# Fitting a helical minibinder to the loops of a cellulose monooxygenase

A site made mostly of loops offers a binder an awkward mixture: exposed backbone that seeks hydrogen bonds, histidines and other polar groups that are costly to take out of water, and aromatic rings that suit a nonpolar cover. Here that site belongs to a lytic cellulose monooxygenase (C4-dehydrogenating) from Ascobolus immersus RN42, and the binder is an 83-residue helical protein. All structures and binding effects here are computed, so they may be mistaken.

Target sequence: MKVAATALVVLASASQAFAHYRFNQLIANGQTYPDGKYIRKWTPYYWNGPIEDVSLPDIRCNANPQTADGTVDVAAGSTVGFRVDQDVIHPGPYTAYLAKAPTDINNWDGNGDWFKIWEQGPTAISSSGISWDMANREWTFKIPASTPSGQYLLRFEHIGLHGASNTNGAQFYMSCAQINVTGGGNGRPGPTIKFPGGYKATDPGVKINIYWPVPTQYIIPGPAVWRG

Starting binder: MEFSKEELNLIENLSYLTEDTLNYLEETDAEELTDEIMEKVKEVYFLQSASMVKNYPRLEPIKEMFEKLFLKEFEEIKKEKKQ

Predicted starting complex, target first:
């Protein structure tokens, strides 16, 4: 490390105060729900910092999440998504996962089998850098039409890679919403992973220097997208 | 000077860009760091730093600070690797 310590301390301190964000609004049924509605609020909910240790239960639905204030009906095949409370400026991918509750979702902590339904990686890779979709506030994607009916946690995630060259340097921002998929089909979702367990701190899309040497590809963490 | 949240995030990105590029050079064996590679690293660093602040003119002095620190450390590493 050769950058002047005084400059780093001043800048790091300022960054910690203002650099973070929350995926605080569920999008579904043609509308954006109010802050925290149908979301498993973490503790304390005003905290907007990342999760950095992929081995902790916090990687699932943030720190000590509460049961949401309700579970919203969404049709299989319909568009869902999330809105963030600040522009996402840090480079990195987005993912969305579902996990089906084995019983009443209000009595389940999400310790189950998670399958990926959507992801978004770099917009471009060239010899001079990786480009990312930055300064966006909303992301939407479809629930696959063949998704079996039932109650699910919907996990939306951004992985900030700006400091990811160090082990545990990647920053994970995620929220879980409670949804009830209606009108579903006979799909067999997979492949699946656990949270924690599905990500490793040394995975190529988690521990990575995005600056130099400029990567020729980016491997988004987690399983392949299940498309229904 | 009071920066917006977006400006603070970009300053953090600049800090990591600078640190990670220099760490690569420090950690890479001298026989792998040809003059061509060293010049390419410098070229890409400056392209990346410029891209980060393109739409944020208040950050130009901050970017220039990081670029000055980068060049100082870059030249020291270059000298050390030729010993």
């Amino acid at each position: 490390m050769k950058v002047a310590a005084t400059a780093l301390v001043v800048l790091a301190s300022a960054s910690q105060a203002f650099a973070h964000y929350r995926f605080n609004q569920l999008i579904a049924n043609g509308q954006t729900y109010p802050d925290g509605k149908y979301i498993r609020k973490w503790t304390p909910y005003y905290w907007n910092g990342p999760i950095e240790d992929v081995s902790l239960p916090d990687i699932r639905c943030n720190a000590n999440p509460q049961t949401a204030d309700g579970t919203v009906d969404v049709a299989a095949g319909s568009t869902v998504g999330f809105r963030v409370d600040q522009d996402v400026i840090h480079p990195g991918p987005y993912t969305a996962y579902l996990a089906k509750a084995p019983t009443d979702i209000n009595n389940w902590d999400g310790n189950g089998d998670w399958f990926k339904i959507w992801e978004q990686g770099p917009t471009a890779i060239s010899s001079s850098g990786i480009s990312w979709d930055m300064a966006n506030r909303e992301w939407t994607f479809k629930i696959p039409a063949s998704t079996p009916s039932g109650q699910y946690l919907l996990r939306f995630e951004h992985i900030g890679l700006h400091g990811a060259s160090n082990t545990n340097g990647a920053q994970f921002y995620m929220s879980c919403a409670q949804i009830n998929v209606t009108g579903g089909g006979n799909g067999r979702p997979g492949p699946t992973i656990k949270f924690p367990g599905g990500y490793k701190a040394t995975d190529p899309g988690v521990k990575i220097n995005i600056y130099w040497p400029v990567p020729t590809q980016y491997i988004i963490p987690g399983p392949a997208v299940w498309r229904g | 000077m009071e920066f917006s949240k977006e400006e603070l995030n970009l300053i953090e990105n600049l800090s990591y860009l600078t640190e990670d590029t220099l760490n690569y050079l420090e950690e890479t064996d001298a026989e792998e760091l040809t003059d061509e590679i060293m010049e390419k690293v410098k070229e890409v660093y400056f392209l990346q730093s410029a891209s980060m602040v393109k739409n944020y003119p208040r950050l130009e002095p901050i970017k220039e600070m990081f670029e000055k620190l980068f060049l100082k450390e870059f030249e020291e590493i270059k000298k050390e690797k030729k010993q």

Each variant is built on and compared with the reference, the best design up to that point. Swaps are always in the binder.

## Y16->T + V44->S

Y16, in helix 1, lies against the target's H162, G163 and Y211, while V44, in helix 2, meets its S128 and W212. What happens when both become small alcohols?

The calculation strongly disfavors the variant. It yields no reliable bound arrangement, so contacts cannot explain the loss. Both new residues suit helices rather poorly, but the pair does not show which matters.

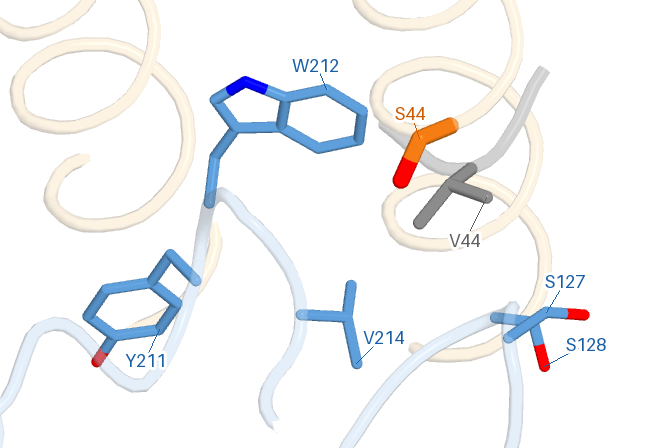
V44->S beside target S128, Y211 and W212, with the old side chain gray, the new one orange and target residues blue. Only one of the repeated predictions is pictured each time, with dashes for its possible hydrogen bonds; the text goes by what most predictions agree on, which may be fewer bonds.

## E6->N + Q48->W

E6 touches target I89 and sits near the like charge of target D87. Q48 hydrogen-bonds to the target backbone at S128 and Y211. How do an amide and a large ring fare in their places?

The prediction is about level. N6 hydrogen-bonds to D87, and W48 trades its backbone bonds for contact with target Y211 and W212. Gains and losses may cancel, and neither swap is kept.

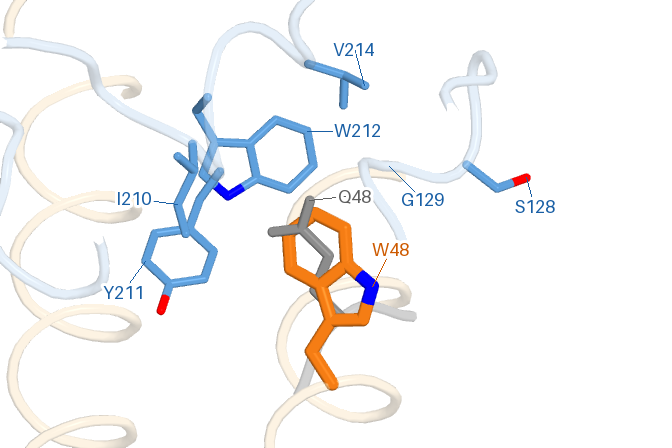
Q48->W near target S128, Y211 and W212.

## L17->Q + M65->F

L17 rests on target Y211, and M65, in helix 3, has no lasting target contact. What do a polar side chain and a ring do here?

This variant comes out ahead in the prediction and becomes the reference. Q17 still meets Y211, and F65 makes no consistent contact. The interface does not explain the gain, and neither swap can claim it alone.

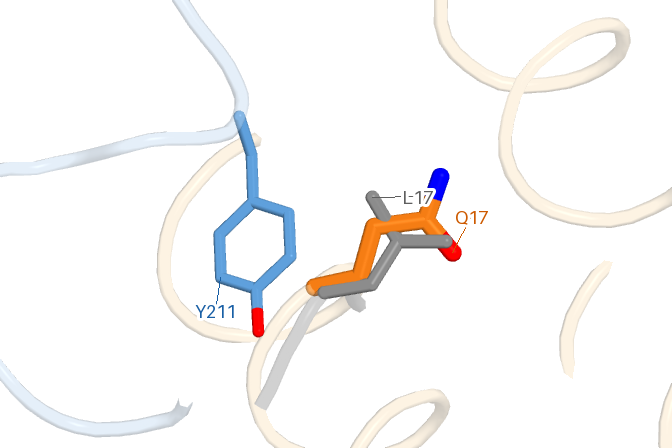
L17->Q next to target Y211.

## I37->Q + F66->S

I37 only grazes target W212, and F66 touches target L8. Can both turn polar?

The variant underperforms in silico and is dropped. Q37 has no steady partner, S66 stays against L8, and binder E12 loses a hydrogen bond to target H162. Removing two hydrophobic side chains may loosen the binder's helical bundle.

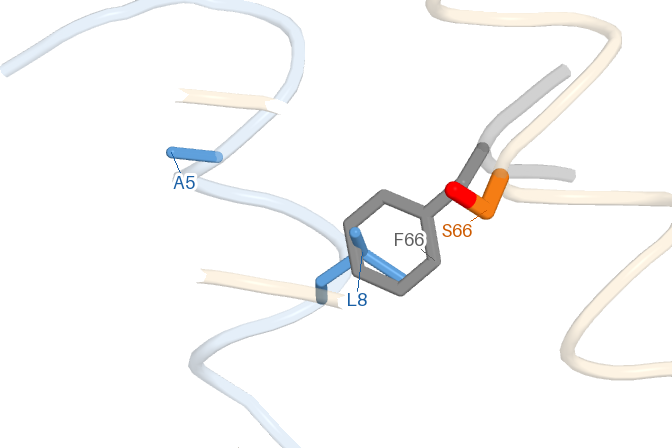
F66->S beside target A5 and L8.

## K5->N + N13->D

K5 touches target A19 and Q86, and N13 hydrogen-bonds to target H90. What follows from removing a positive charge and adding a negative one?

The pair is predicted to bind more tightly, and both swaps join the reference. N5 hydrogen-bonds to the target's Q86 and F18 backbone. D13 keeps the H90 bond and adds contact with target H162, though binder E12 loses its bond to that residue. Short polar groups plausibly fit these spots well, but their shares of the gain are unknown.

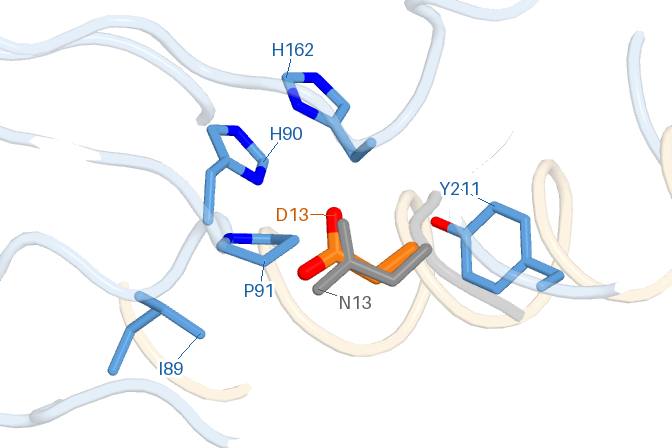
N13->D near target H90, P91 and H162.

## E6->K + N9->D

E6 still neighbors target D87, and N9 lies against target A19, I89 and H90. Does rearranging the charges matter?

The calculation finds little difference, and the reference stays. K6 forms a salt bridge with D87, and D9 keeps the same neighbors. An exposed salt bridge may be worth little, or the new acid may offset it.

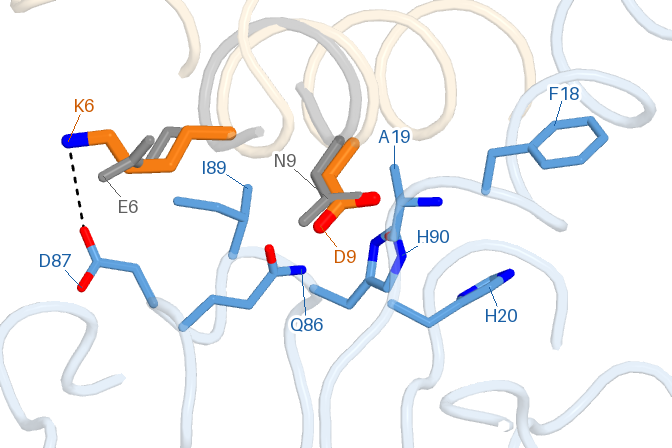
E6->K + N9->D near target A19, D87, I89 and H90.

## D20->M + L47->Q

D20 hydrogen-bonds to target S165 and touches target Y211, while L47 meets target S128. What if one turns nonpolar and the other polar?

Predicted binding hardly moves, so neither is adopted. M20 spreads over target G163, S165 and Y211, and its backbone bonds to target N209. Q47 stays by S128. The new contacts may merely repay what is lost, including binder M52's contact with Y211.

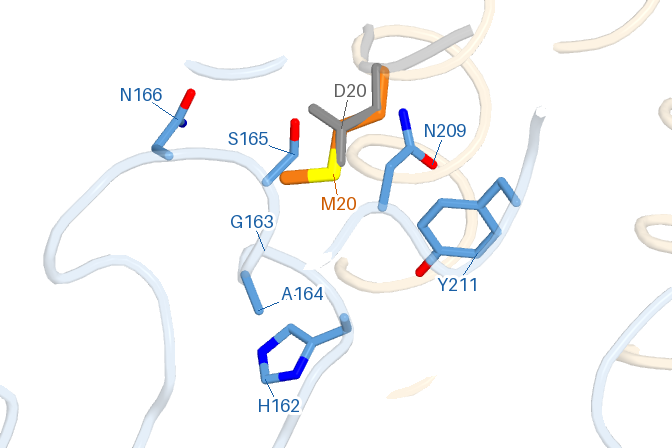
D20->M among target G163, S165, N209 and Y211.

## L8->E + N9->R

Binder L8 has no consistent partner, and N9 sits by target A19, I89 and H90. How do two charged replacements compare?

The variant ties with the reference in silico and is set aside. E8 touches target F18, and R9 hydrogen-bonds to the target backbone at A19, H20, D87 and V88. Immobilizing and dehydrating an arginine may cost as much as those bonds return.

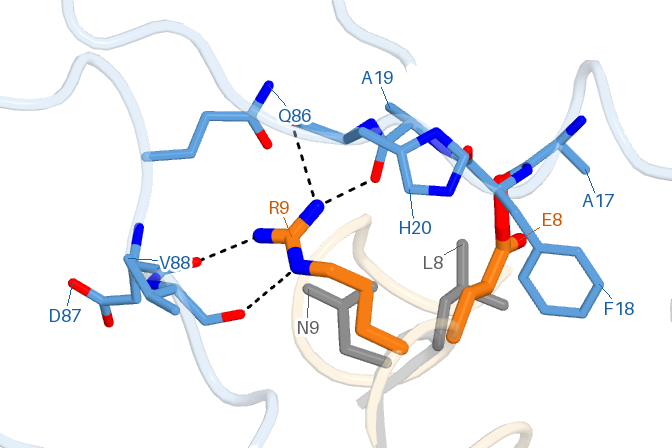
L8->E + N9->R near target F18, A19, H20, D87 and V88.

## V44->S

V44 contacts target S128 and W212. What does serine do here by itself?

It is neither favored nor disfavored, and valine stays. S44 keeps W212 and bonds to the backbone of target S127, while binder Q48 loses its bond to S128. This points to Y16->T, or the combination, as the cause of the earlier setback, although the reference has since changed.

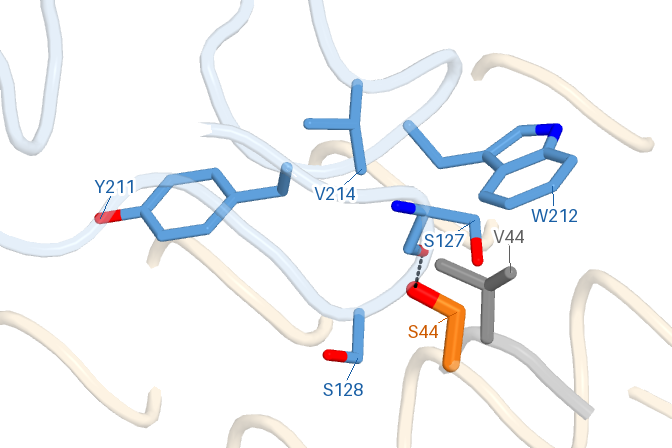
V44->S near target S127, S128 and W212.

## N9->S + K40->E

N9 touches target A19, I89 and H90, and K40 lies along target W212. What comes of shortening one and reversing the other's charge?

The prediction is essentially unchanged, as is the reference. S9 retains only I89, and E40 still meets W212. The contact at 40 probably relies on the side chain's carbon stem more than on its charge.

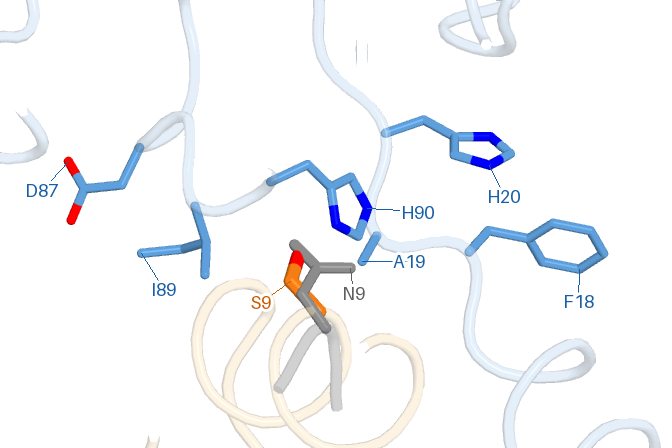
N9->S near target A19, I89 and H90.

## D13->E + Y24->F

D13 bonds to target H90 and touches H162, while Y24 covers target W212 and P213. How much do an added methylene and a missing hydroxyl matter?

The variant is predicted to bind far more weakly and is discarded. F24 keeps its contacts. E13 touches target P91 and H162 but no longer bonds to H90, and binder E12 loses its H90 bond too. The longer acid probably disturbs this network, though the swaps are not separated.

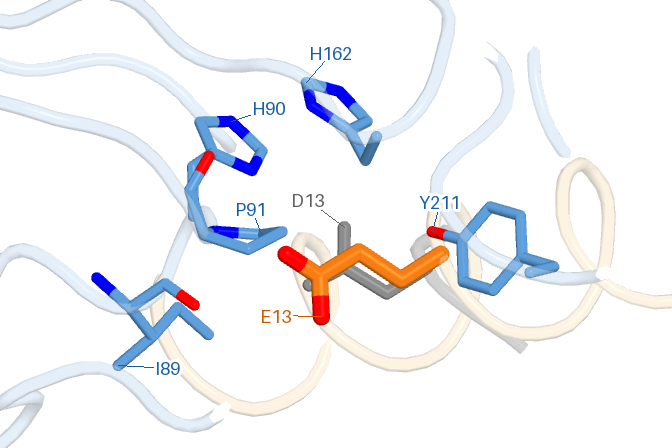
D13->E near target H90, P91 and H162.

## Y16->A + L22->F

Y16 now rests on target H162 and G163, and L22 makes no regular contact. What if a ring leaves one position and appears at the other?

The result is roughly even in silico, and the reference stands. A16 still touches H162, F22 brushes target A4, and binder E12 gains a bond to H162. The ring at 16 thus seems dispensable here, perhaps because alanine supports the helix better than threonine does.

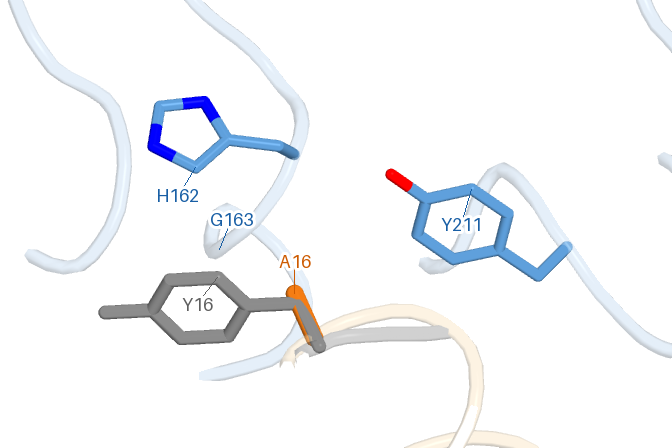
Y16->A beside target H162, G163 and Y211.

## N5->D + Q17->M

N5 bonds to the target's Q86 and F18 backbone, and Q17 touches target Y211. How do an acid and a thioether serve instead?

Neither version pulls ahead in the prediction, so N5 and Q17 remain. D5 touches target A19 and Q86 without those bonds, and M17 keeps Y211. Apparently neither amide is essential.

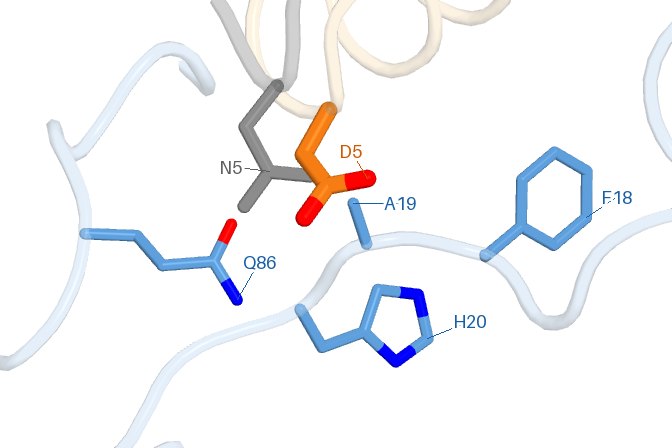
N5->D near target F18, A19 and Q86.

## E12->K + Y16->N

E12 bonds to target H90 and touches H162, and Y16 lies on target H162 and G163. What do a positive charge and a short amide bring?

The variant falls far behind in the prediction and is not kept. K12 touches H162 but loses the H90 bond, while N16 bonds to the H162 backbone. Lysine is likely a poor partner for these histidines, and asparagine, like threonine, may weaken the helix.

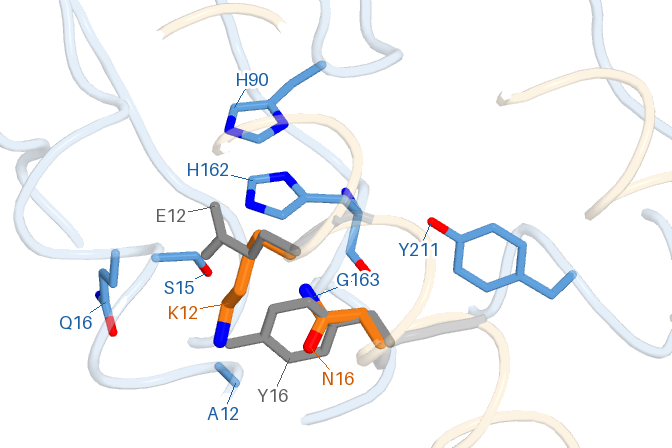
E12->K + Y16->N near target H90, H162 and G163.

## D20->A

D20 bonds to target S165 and contacts target Y211. What happens with only a methyl group there?

The calculation favors this swap, and it enters the reference. A20 gives up S165, keeps Y211 and bonds through its backbone to target N209. Alanine probably steadies the helix and spares an acid from dehydration. M20 makes the same backbone bond with no net gain, so its bulk or the accompanying L47->Q may cancel the benefit.

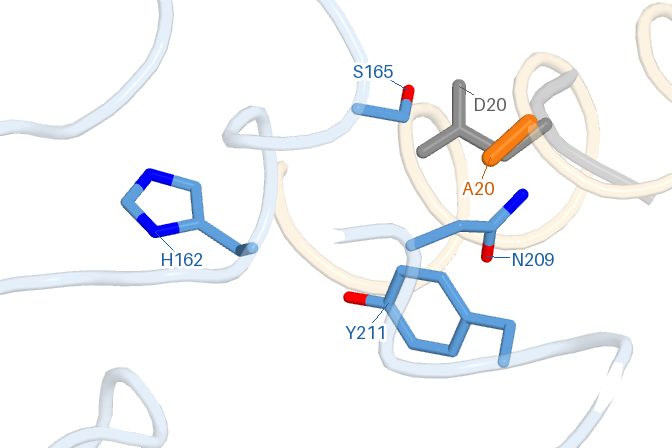
D20->A near target S165, N209 and Y211.

## Y24->Q

Y24 covers target W212 and P213. Does glutamine behave differently?

Predicted binding stays about the same, and tyrosine is retained. Q24 keeps both contacts, suggesting that neither the ring nor its hydroxyl is required. That strengthens the suspicion that D13->E drives the loss seen alongside Y24->F.

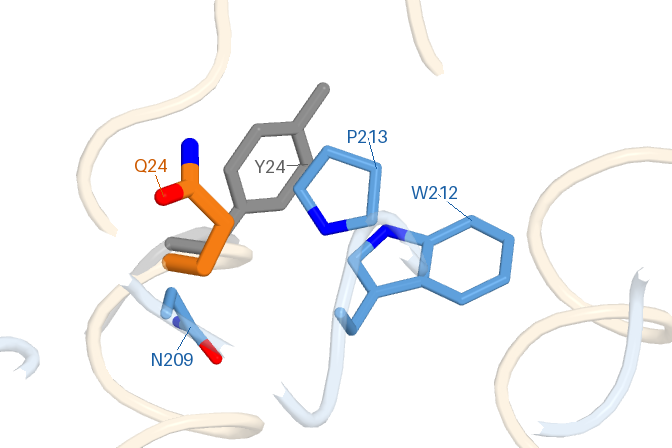
Y24->Q beside target W212 and P213.

## The resulting design

The best design carries K5->N + N13->D + L17->Q + D20->A + M65->F. It comes out far ahead of the start in the prediction, with a confidently modelled interface.

Final binder: MEFSNEELNLIEDLSYQTEATLNYLEETDAEELTDEIMEKVKEVYFLQSASMVKNYPRLEPIKEFFEKLFLKEFEEIKKEKKQ

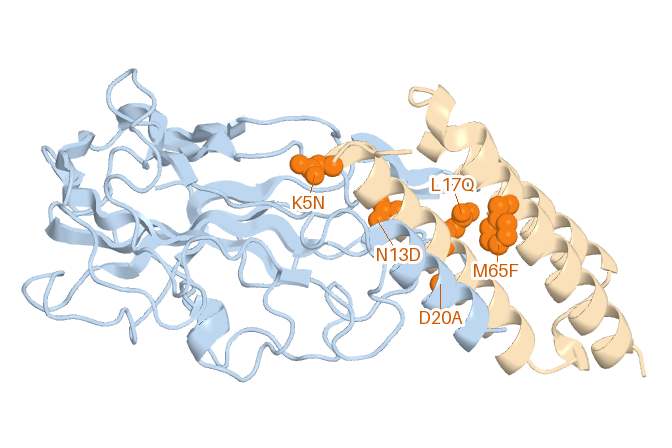
The whole final complex, with the target pale blue, the binder pale orange and side chains that differ from the start as orange spheres.

## What this target wants

The predictions favor hydrogen bonds to target H90 from glutamate at binder position 12 and a short aspartate at 13, both also touching target H162. Tyrosine or alanine serves at 16. Alanine is favored at 20, close against target Y211, and this is the only gain traced to a single swap. N5, Q17 and F65 belong to favored pairs, with their individual worth unresolved.

Binder positions 17, 24, 40, 44 and 48 cover the target's Y211, W212 and P213, and accept varied side chains. Positions 6 and 9 are similarly tolerant, and extra polar bonds there bring no predicted gain.

The calculations argue against lysine at 12, a longer acid at 13, threonine or asparagine at 16, and polar replacements for I37 and F66. Each of these warnings comes from paired swaps, so it is firmer for the tested pair than for either member.